Substitutions in a minibinder against PTS Man IIA

The target was PTS Man IIA from Lactobacillaceae, with the sequence: MTKFLFVTHGHMATGVKSTLEIITGNCSKLTAIDAYVDSKNVVVAVKEYFDQLLDDEQLIMLSDIENGSANQLLYKYLSRPKTFLITGVNLPLLLQIILNDNSELTENDLKKAIEEAKNSIKLFKDYGTDDDDEGSFF

The starting design was a 69-residue minibinder: SRERARLERERDALREEQREILARAVRRVLRLAGRGRIPESRRLAREHLVAQRPRKARLEALGAMIRAQ

This is the structural model for those sequences.
Amino acid sequence: MTKFLFVTHGHMATGVKSTLEIITGNCSKLTAIDAYVDSKNVVVAVKEYFDQLLDDEQLIMLSDIENGSANQLLYKYLSRPKTFLITGVNLPLLLQIILNDNSELTENDLKKAIEEAKNSIKLFKDYGTDDDDEGSFF
Amino acid sequence: SRERARLERERDALREEQREILARAVRRVLRLAGRGRIPESRRLAREHLVAQRPRKARLEALGAMIRAQ
Repeated sequence: MTKFLFVTHGHMATGVKSTLEIITGNCSKLTAIDAYVDSKNVVVAVKEYFDQLLDDEQLIMLSDIENGSANQLLYKYLSRPKTFLITGVNLPLLLQIILNDNSELTENDLKKAIEEAKNSIKLFKDYGTDDDDEGSFF
Repeated sequence: SRERARLERERDALREEQREILARAVRRVLRLAGRGRIPESRRLAREHLVAQRPRKARLEALGAMIRAQ
């Protein structure tokens, strides 16, 4: 079975989980930890999470910021078998890994999900008329 | 072995098919949700997971058969 742990600075983790619950109706495999939002120590919370994992369960760890404190905390757990860490996540990435119901995700599965997630970020712009034209028509 | 190689080819083909189906499902779920069609996005997500159960079970069986080779 594959489980997911998302740790962020502030309420990003629970906020994104809320969005995923709305969109899919079920996010039970995703655990969200919001760091620095109350007195609870994120180091303790993460340790308690890992203490409850079964040895045969796969874990995909997710964090908000590369080289941020959440990412650095999780980095220490990469020695655990069947465990990966992804940073800089967005909603399409999380949706892909949650909807992939395989008992074990491969490195190639994760690389493909990351590529799709990067391709989901798009810039839109209305390139309307030049402001100079408005000045000239008055 | 020939049998191991055959099983590995079946597993790889099934994973590739699964990846393509997943990519389409994700795009459809997001499209529905973005249009505010939340009951439909939830139904599609649930239907996708149910539809994948036979593939998941076959992949698990193939893994066990390959390990036994």

None of these binders was made or assayed; all structures and binding effects are predictions.

As a result of Glu40→Asp/Leu59→Ile, the binder gained predicted affinity over the starting design. Both positions lay in helix 2. Residue 40 had no stable target contact in either form, and Ile59 gave up a marginal one with target Asn102. Elsewhere, binder Arg19 gained a hydrogen bond to target Thr106 and packing against Asn108 and Asp109, while binder His48 lost its bond to the target Leu99 backbone. The benefit was therefore probably indirect. This mutant became the baseline.

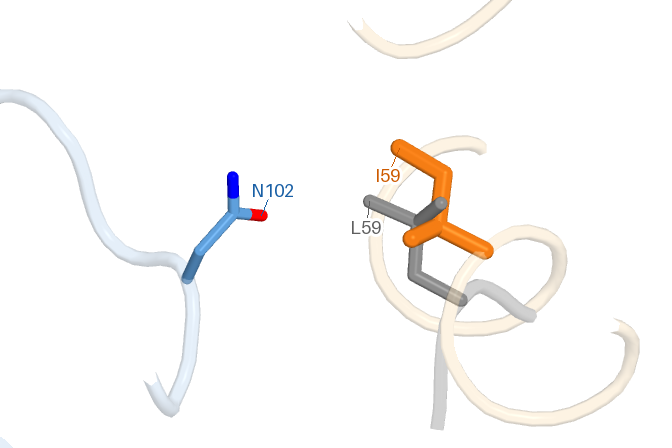
Leu59→Ile near target Asn102, with the old side chain in gray, the new one in orange and the target in blue. Only one of the repeated predictions is pictured each time, with dashes for its possible hydrogen bonds; only those that persist from model to model count as bonds in the text.

Predicted affinity following Arg27→Tyr/Arg42→Phe/Leu49→Tyr turned out much lower. In the baseline, Arg27 in helix 1 formed a salt bridge with target Glu116. In helix 2, Arg42 hydrogen-bonded to the backbone of target Glu21 and Ile22, and Leu49 rested against target Leu99 and Asp101. Losing the arginines' polar contacts may have been costly, but the mutant could not be placed reliably on the target, and it was discarded.

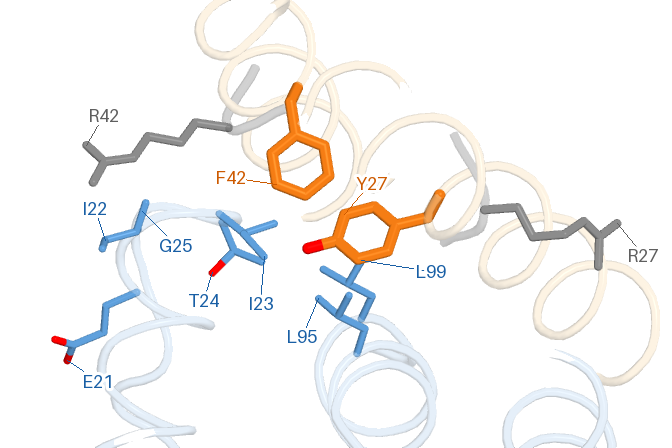
Arg42→Phe and Arg27→Tyr overlaid on the earlier pose, with target Glu21 to Gly25, Leu95 and Leu99.

Arg15→Tyr/Leu30→Phe/Ala45→Lys, applied to the baseline, yielded a far looser predicted binder. Arg15 in helix 1 had paired with target Asp109, Leu30 had lain against target Leu91, Pro92 and Leu95, and Ala45 in helix 2 had met target Thr24. A lost charge pair or crowding by larger side chains could have been responsible, although no dependable binding geometry emerged.

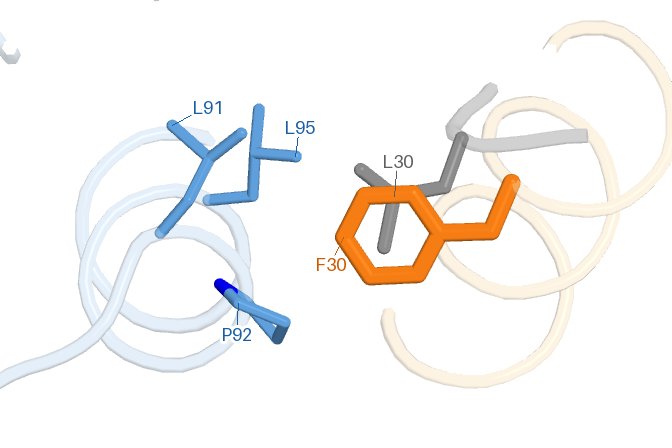
Leu30→Phe overlaid on the earlier pose, with target Leu91, Pro92 and Leu95.

The modelled complex bearing Arg15→Ala/Arg27→Val/Ile38→Leu was likely much looser than the baseline complex. The substitutions removed the positive partners of target Asp109 and Glu116 and changed the branching of a helix 2 side chain that had contacted target Ile22. Poorer charge complementarity was a plausible cause, but the mutant's position on the target was uncertain.

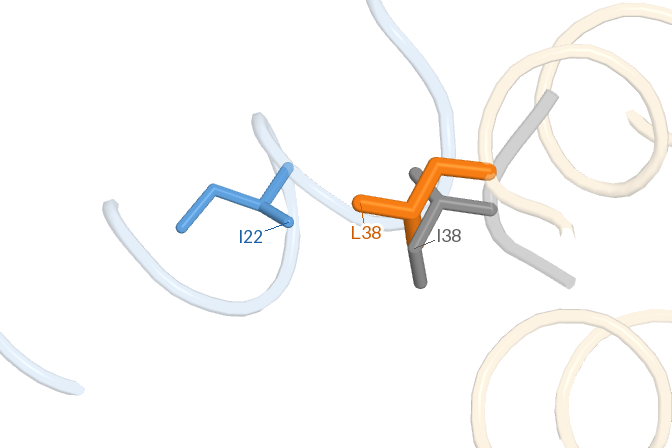
Ile38→Leu beside target Ile22.

With Leu22→Val/Arg24→Lys, both in helix 1, predicted affinity was gained. The smaller Val22 kept leucine's contacts with target Leu99 and Asn100 and added Gln96, whereas residue 24 made no lasting contact before or after. Binder Arg15 now met target Thr106, and binder His48 packed against target Leu99 and regained the bond to its backbone. These additions may have helped, though neither substitution was examined alone. Both entered the baseline.

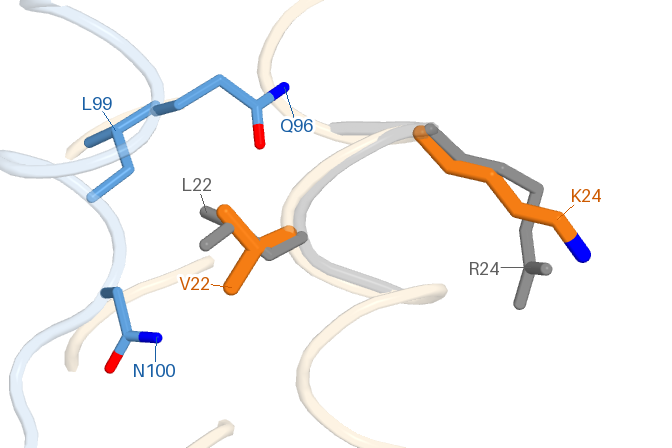
Leu22→Val and Arg24→Lys, with target Gln96, Leu99 and Asn100.

Computed affinity following Glu20→Asp/Val26→Leu/Leu30→Ser, all in helix 1, turned out far lower. The shorter Asp20 lost the salt bridge to target Lys112. Leu26 added target Pro92 to valine's contacts with Leu95 and Gln96, but Ser30 only grazed target Leu95, where leucine had covered both it and Pro92. Binder Arg42 also stopped packing against target Ile22. The lost ion pair and hydrophobic cover probably contributed, and the baseline was retained.

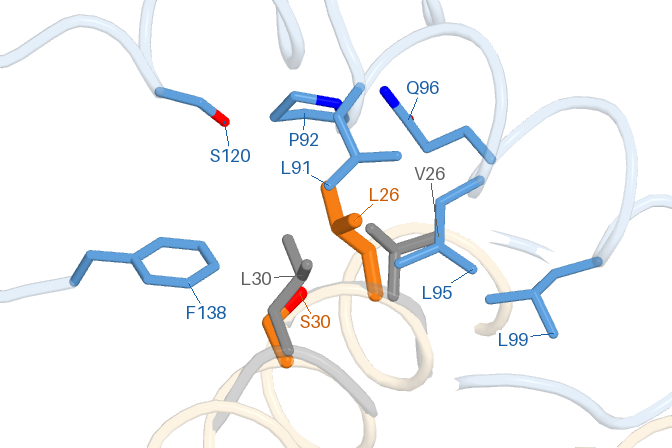
Val26→Leu and Leu30→Ser among target residues including Pro92, Leu95 and Gln96.

Applying Arg11→Gln/Val22→Leu/Val29→Ile to helix 1 yielded a binder predicted to be tighter. Residue 11 still had no stable target contact, the restored Leu22 met target Gln96, Leu99 and Asn100 as valine had, and residue 29 continued to brush target Ile23 and Leu99. Binder His48 lost its bond and packing with target Leu99, and binder Glu60 its bond to target Ser103. The contacts thus did not explain the gain. All three substitutions were carried into the baseline.

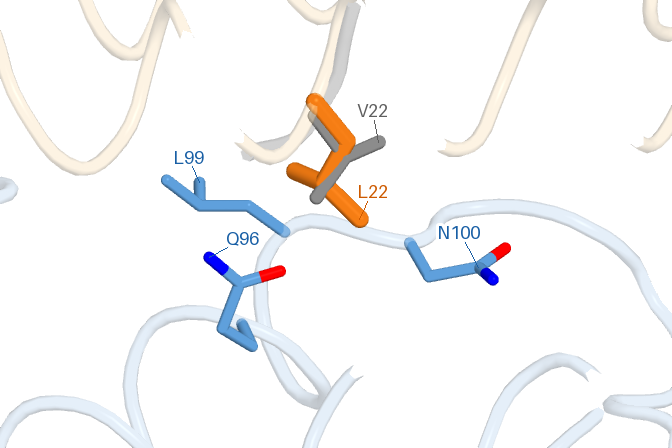
Val22→Leu with target Gln96, Leu99 and Asn100.

The complex formed with Val26→Tyr/Ala45→Gln was predicted to be much looser than with the baseline. Val26 had fitted against target Leu95 and Gln96, and Ala45 against target Thr24. Both replacements were larger and more polar, and may not have fitted these sites, but no reliable model of the complex was available to confirm this.

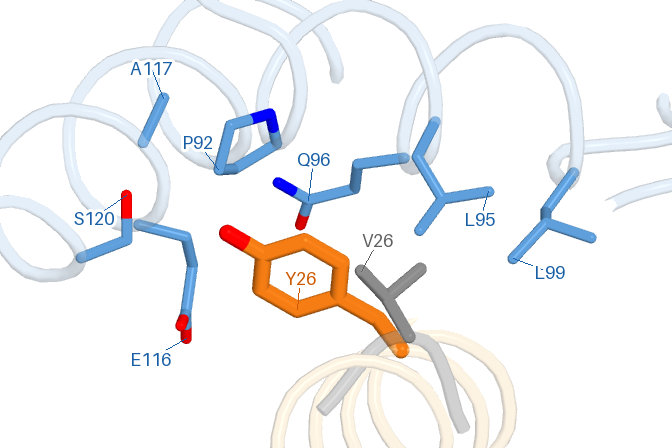
Val26→Tyr among target residues including Pro92, Leu95, Gln96 and Glu116.

As a result of Ala33→Phe/Arg42→Ser/His48→Asp, predicted affinity fell. Phe33 in helix 1 extended alanine's contact with target Ile23 to target Thr19 and Ile22. Ser42 still hydrogen-bonded to the target backbone but lacked arginine's packing against target Ile22, Thr24 and Gly25, and Asp48 lost a faint contact with target Leu99. Binder Ile38 also lost its packing, and binder Ser41 and Arg19 their hydrogen bonds. New contacts, including those of binder Leu30 and Ala45 with target Leu91 and Leu99 respectively, apparently did not compensate.

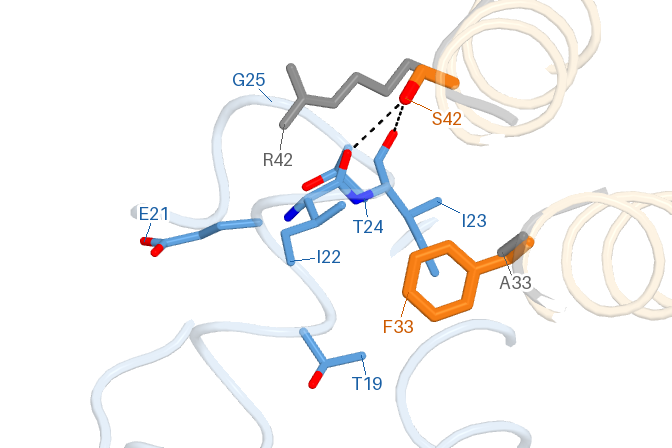
Arg42→Ser and Ala33→Phe, with target Thr19 and Glu21 to Gly25.

Expected affinity following Val26→Phe/Leu49→His turned out much lower. Phe26 reached target Pro92 and Glu116 as well as Leu95 and Gln96, and the more polar His49 kept leucine's contacts with target Leu99 and Asp101. However, binder Arg19 lost its hold on target Thr106 and Asn108, and binder Glu20 its salt bridge to target Lys112. The bulky ring may have shifted helix 1, widening local contact at the expense of polar interactions nearby.

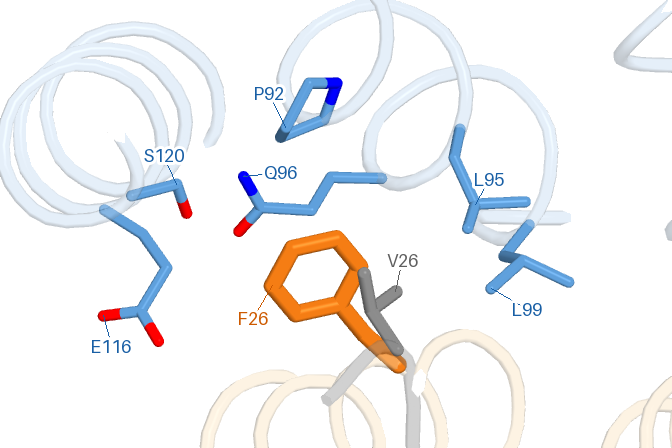
Val26→Phe among target residues including Pro92, Leu95, Gln96 and Glu116.

His48→Tyr/Glu60→Asn, applied to helix 2, yielded a far looser binder in the prediction. Before and after, residue 48 only skimmed target Leu99, and residue 60 target Ser103. The mutant had a larger ring and one less negative charge, but its contacts offered no explanation for the drop.

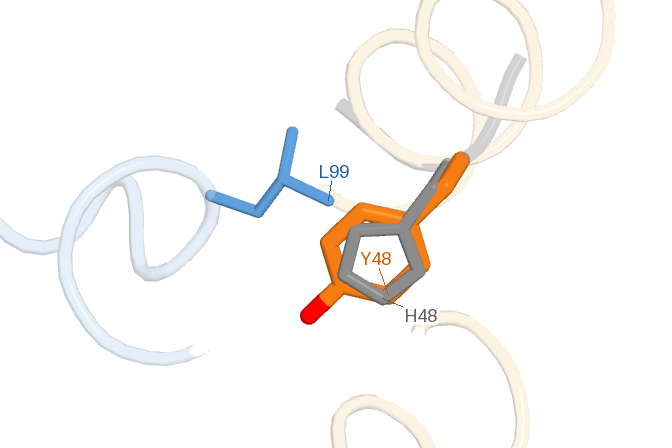
His48→Tyr beside target Leu99.

The computed complex bearing Gln18→Thr/Glu60→Gln was likely much looser than the baseline complex. Gln18 in helix 1 had hydrogen-bonded to Asn102 in a target loop, which the shorter threonine scarcely reached. Gln60 bonded to and packed against target Ser103, and binder Arg42 gained a bond to the target Glu21 backbone. These gains seemed insufficient, as the links from binder Arg19 and Glu20 to target Thr106 and Lys112 also disappeared.

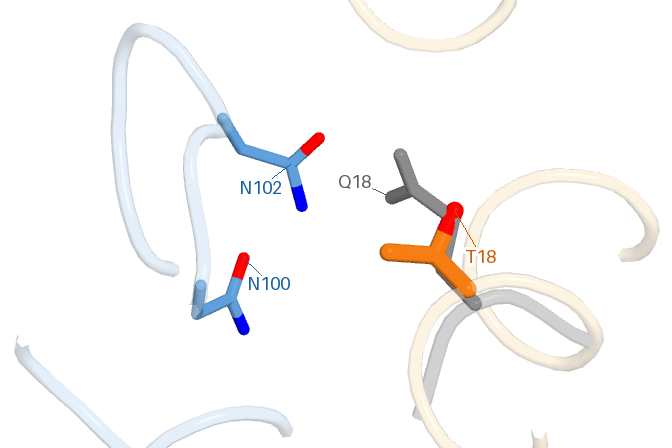
Gln18→Thr with target Asn100 and Asn102.

As a result of Arg15→Leu/Ala23→His in helix 1, much predicted affinity was lost. Leu15 gave up arginine's packing against target Thr106 and only brushed Asn102, while His23 met target Glu116 as alanine had. Binder Glu60 regained its bond to target Ser103, but binder Arg19 lost its bond to target Thr106 and its packing against Asn108 and Asp109. Disturbance of this neighboring arginine was a possible cause.

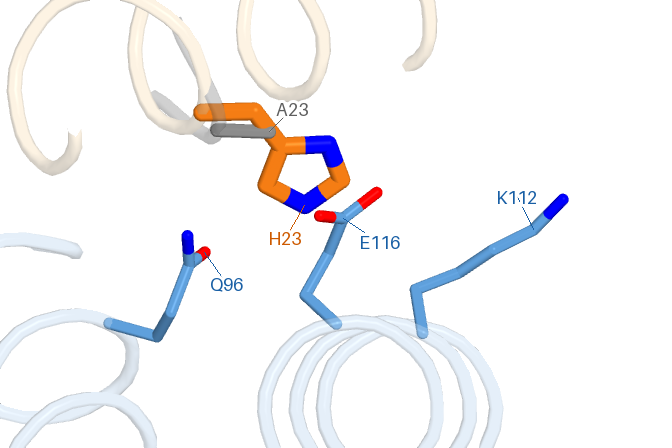
Ala23→His with target Gln96, Lys112 and Glu116.

Modelled affinity following Gln18→Met/Glu60→Asp turned out far lower. Methionine still lay against target Asn102 but had no amide to maintain the hydrogen bond. Asp60 bonded to target Ser103, and binder Arg15 to the target Glu104 backbone, yet binder Arg19 lost its interactions with target Thr106 and Asn108, and binder Glu20 its salt bridge. Together with the Thr18 mutant, this suggested a preference for glutamine at position 18, although both mutants also replaced Glu60.

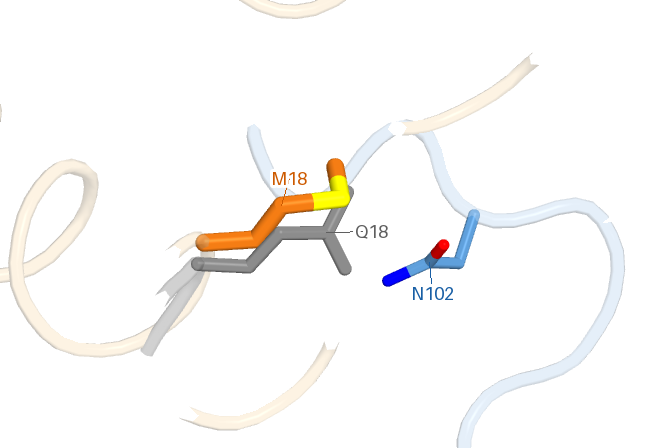
Gln18→Met beside target Asn102.

Introducing Ala23→Arg/Arg42→Tyr yielded a binder expected to be much looser than the baseline. Arg23 touched target Glu116 without forming a salt bridge, and binder Glu20 lost its pairing with target Lys112, although binder Glu60 gained a bond to target Ser103. Tyr42 kept the main-chain bond to target Ile23 and the packing against Thr24 and Gly25, but neither bonded to nor packed against target Ile22. A rigid ring was perhaps a poor substitute for arginine's flexible reach to the backbone.

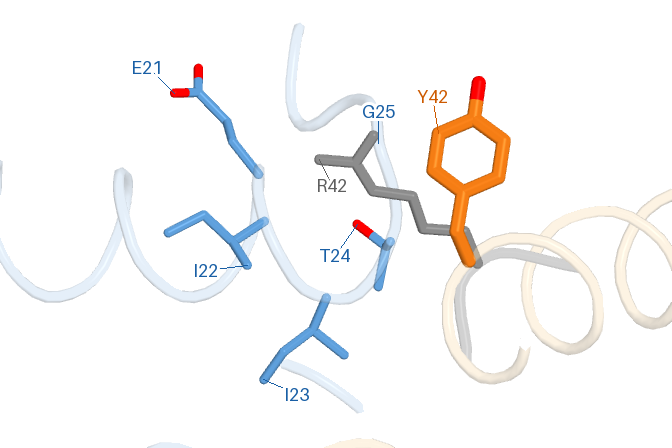
Arg42→Tyr with target Glu21 to Gly25.

The complex bearing Leu22→Phe/His48→Val/Lys56→Tyr was predicted to be far looser than the baseline complex. Lys56 in helix 2 had engaged target Asp101 through a salt bridge, packing and a bond to its backbone. Tyr56 lost these, instead bonding to target Asn100 and lying against Asn100, Asn102 and Ser103. Phe22 lost contact with target Gln96, and Val48 with target Leu99. The hydrogen bonds of binder Gln18 and Arg19 and the Glu20 salt bridge also vanished. These polar losses probably outweighed new contacts made by binder Val26 and Arg42.

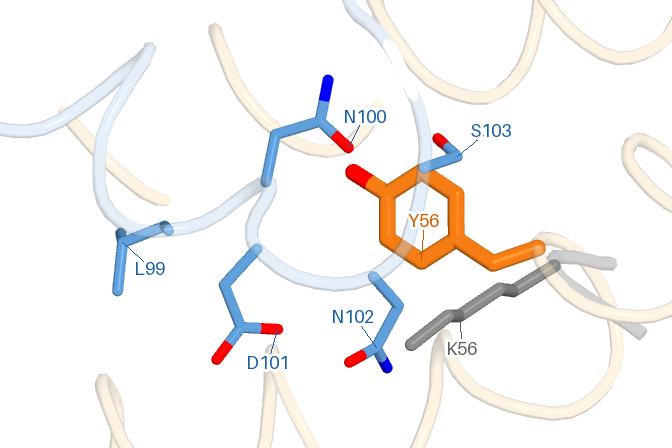
Lys56→Tyr with target Leu99 to Ser103.

The best design overall carried Arg11→Gln/Arg24→Lys/Val29→Ile/Glu40→Asp/Leu59→Ile, with position 22 returned to leucine. It had a confidently modelled interface and was predicted to bind far better than the starting design. Its sequence was: SRERARLEREQDALREEQREILAKAVRRILRLAGRGRIPDSRRLAREHLVAQRPRKARIEALGAMIRAQ

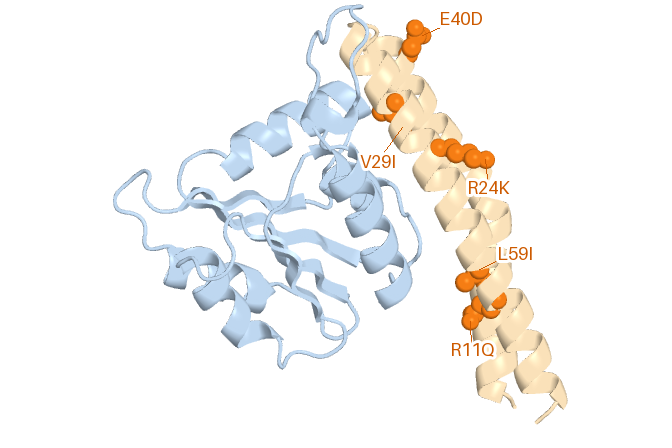
The final complex, with the target in pale blue, the binder in pale orange and side chains that differ from the start as orange spheres.

Overall, the predictions favored an aliphatic center of modest size. Binder Leu22, Val26 and Leu30 covered the target surface from Pro92 to Asn100, with binder Leu49 also against Leu99, while binder Ala33, Ile38 and Ala45 met target Ile22 to Thr24. Around this center they favored long, complementary charged side chains: binder Arg19 for target Asp109 and Thr106, Glu20 for target Lys112, Arg27 for target Glu116 and Lys56 for target Asp101. Binder Arg15 lay against target Thr106, Gln18 supplied an amide to target Asn102, and Ser41 and Arg42 hydrogen-bonded to the target backbone at Ile22 and Ile23.

The predictions disfavored mutants that enlarged binder Ala23, Val26 or Ala45, or replaced Arg15, Gln18, Arg27, Leu30, Arg42, Leu49 or Lys56, and even those that altered the lightly engaged His48 and Glu60. Because substitutions always came in groups, these individual preferences remained inferences. The predicted gains that lasted came from mostly conservative changes at positions with little or no target contact, which left the hydrophobic center and the surrounding salt bridges intact.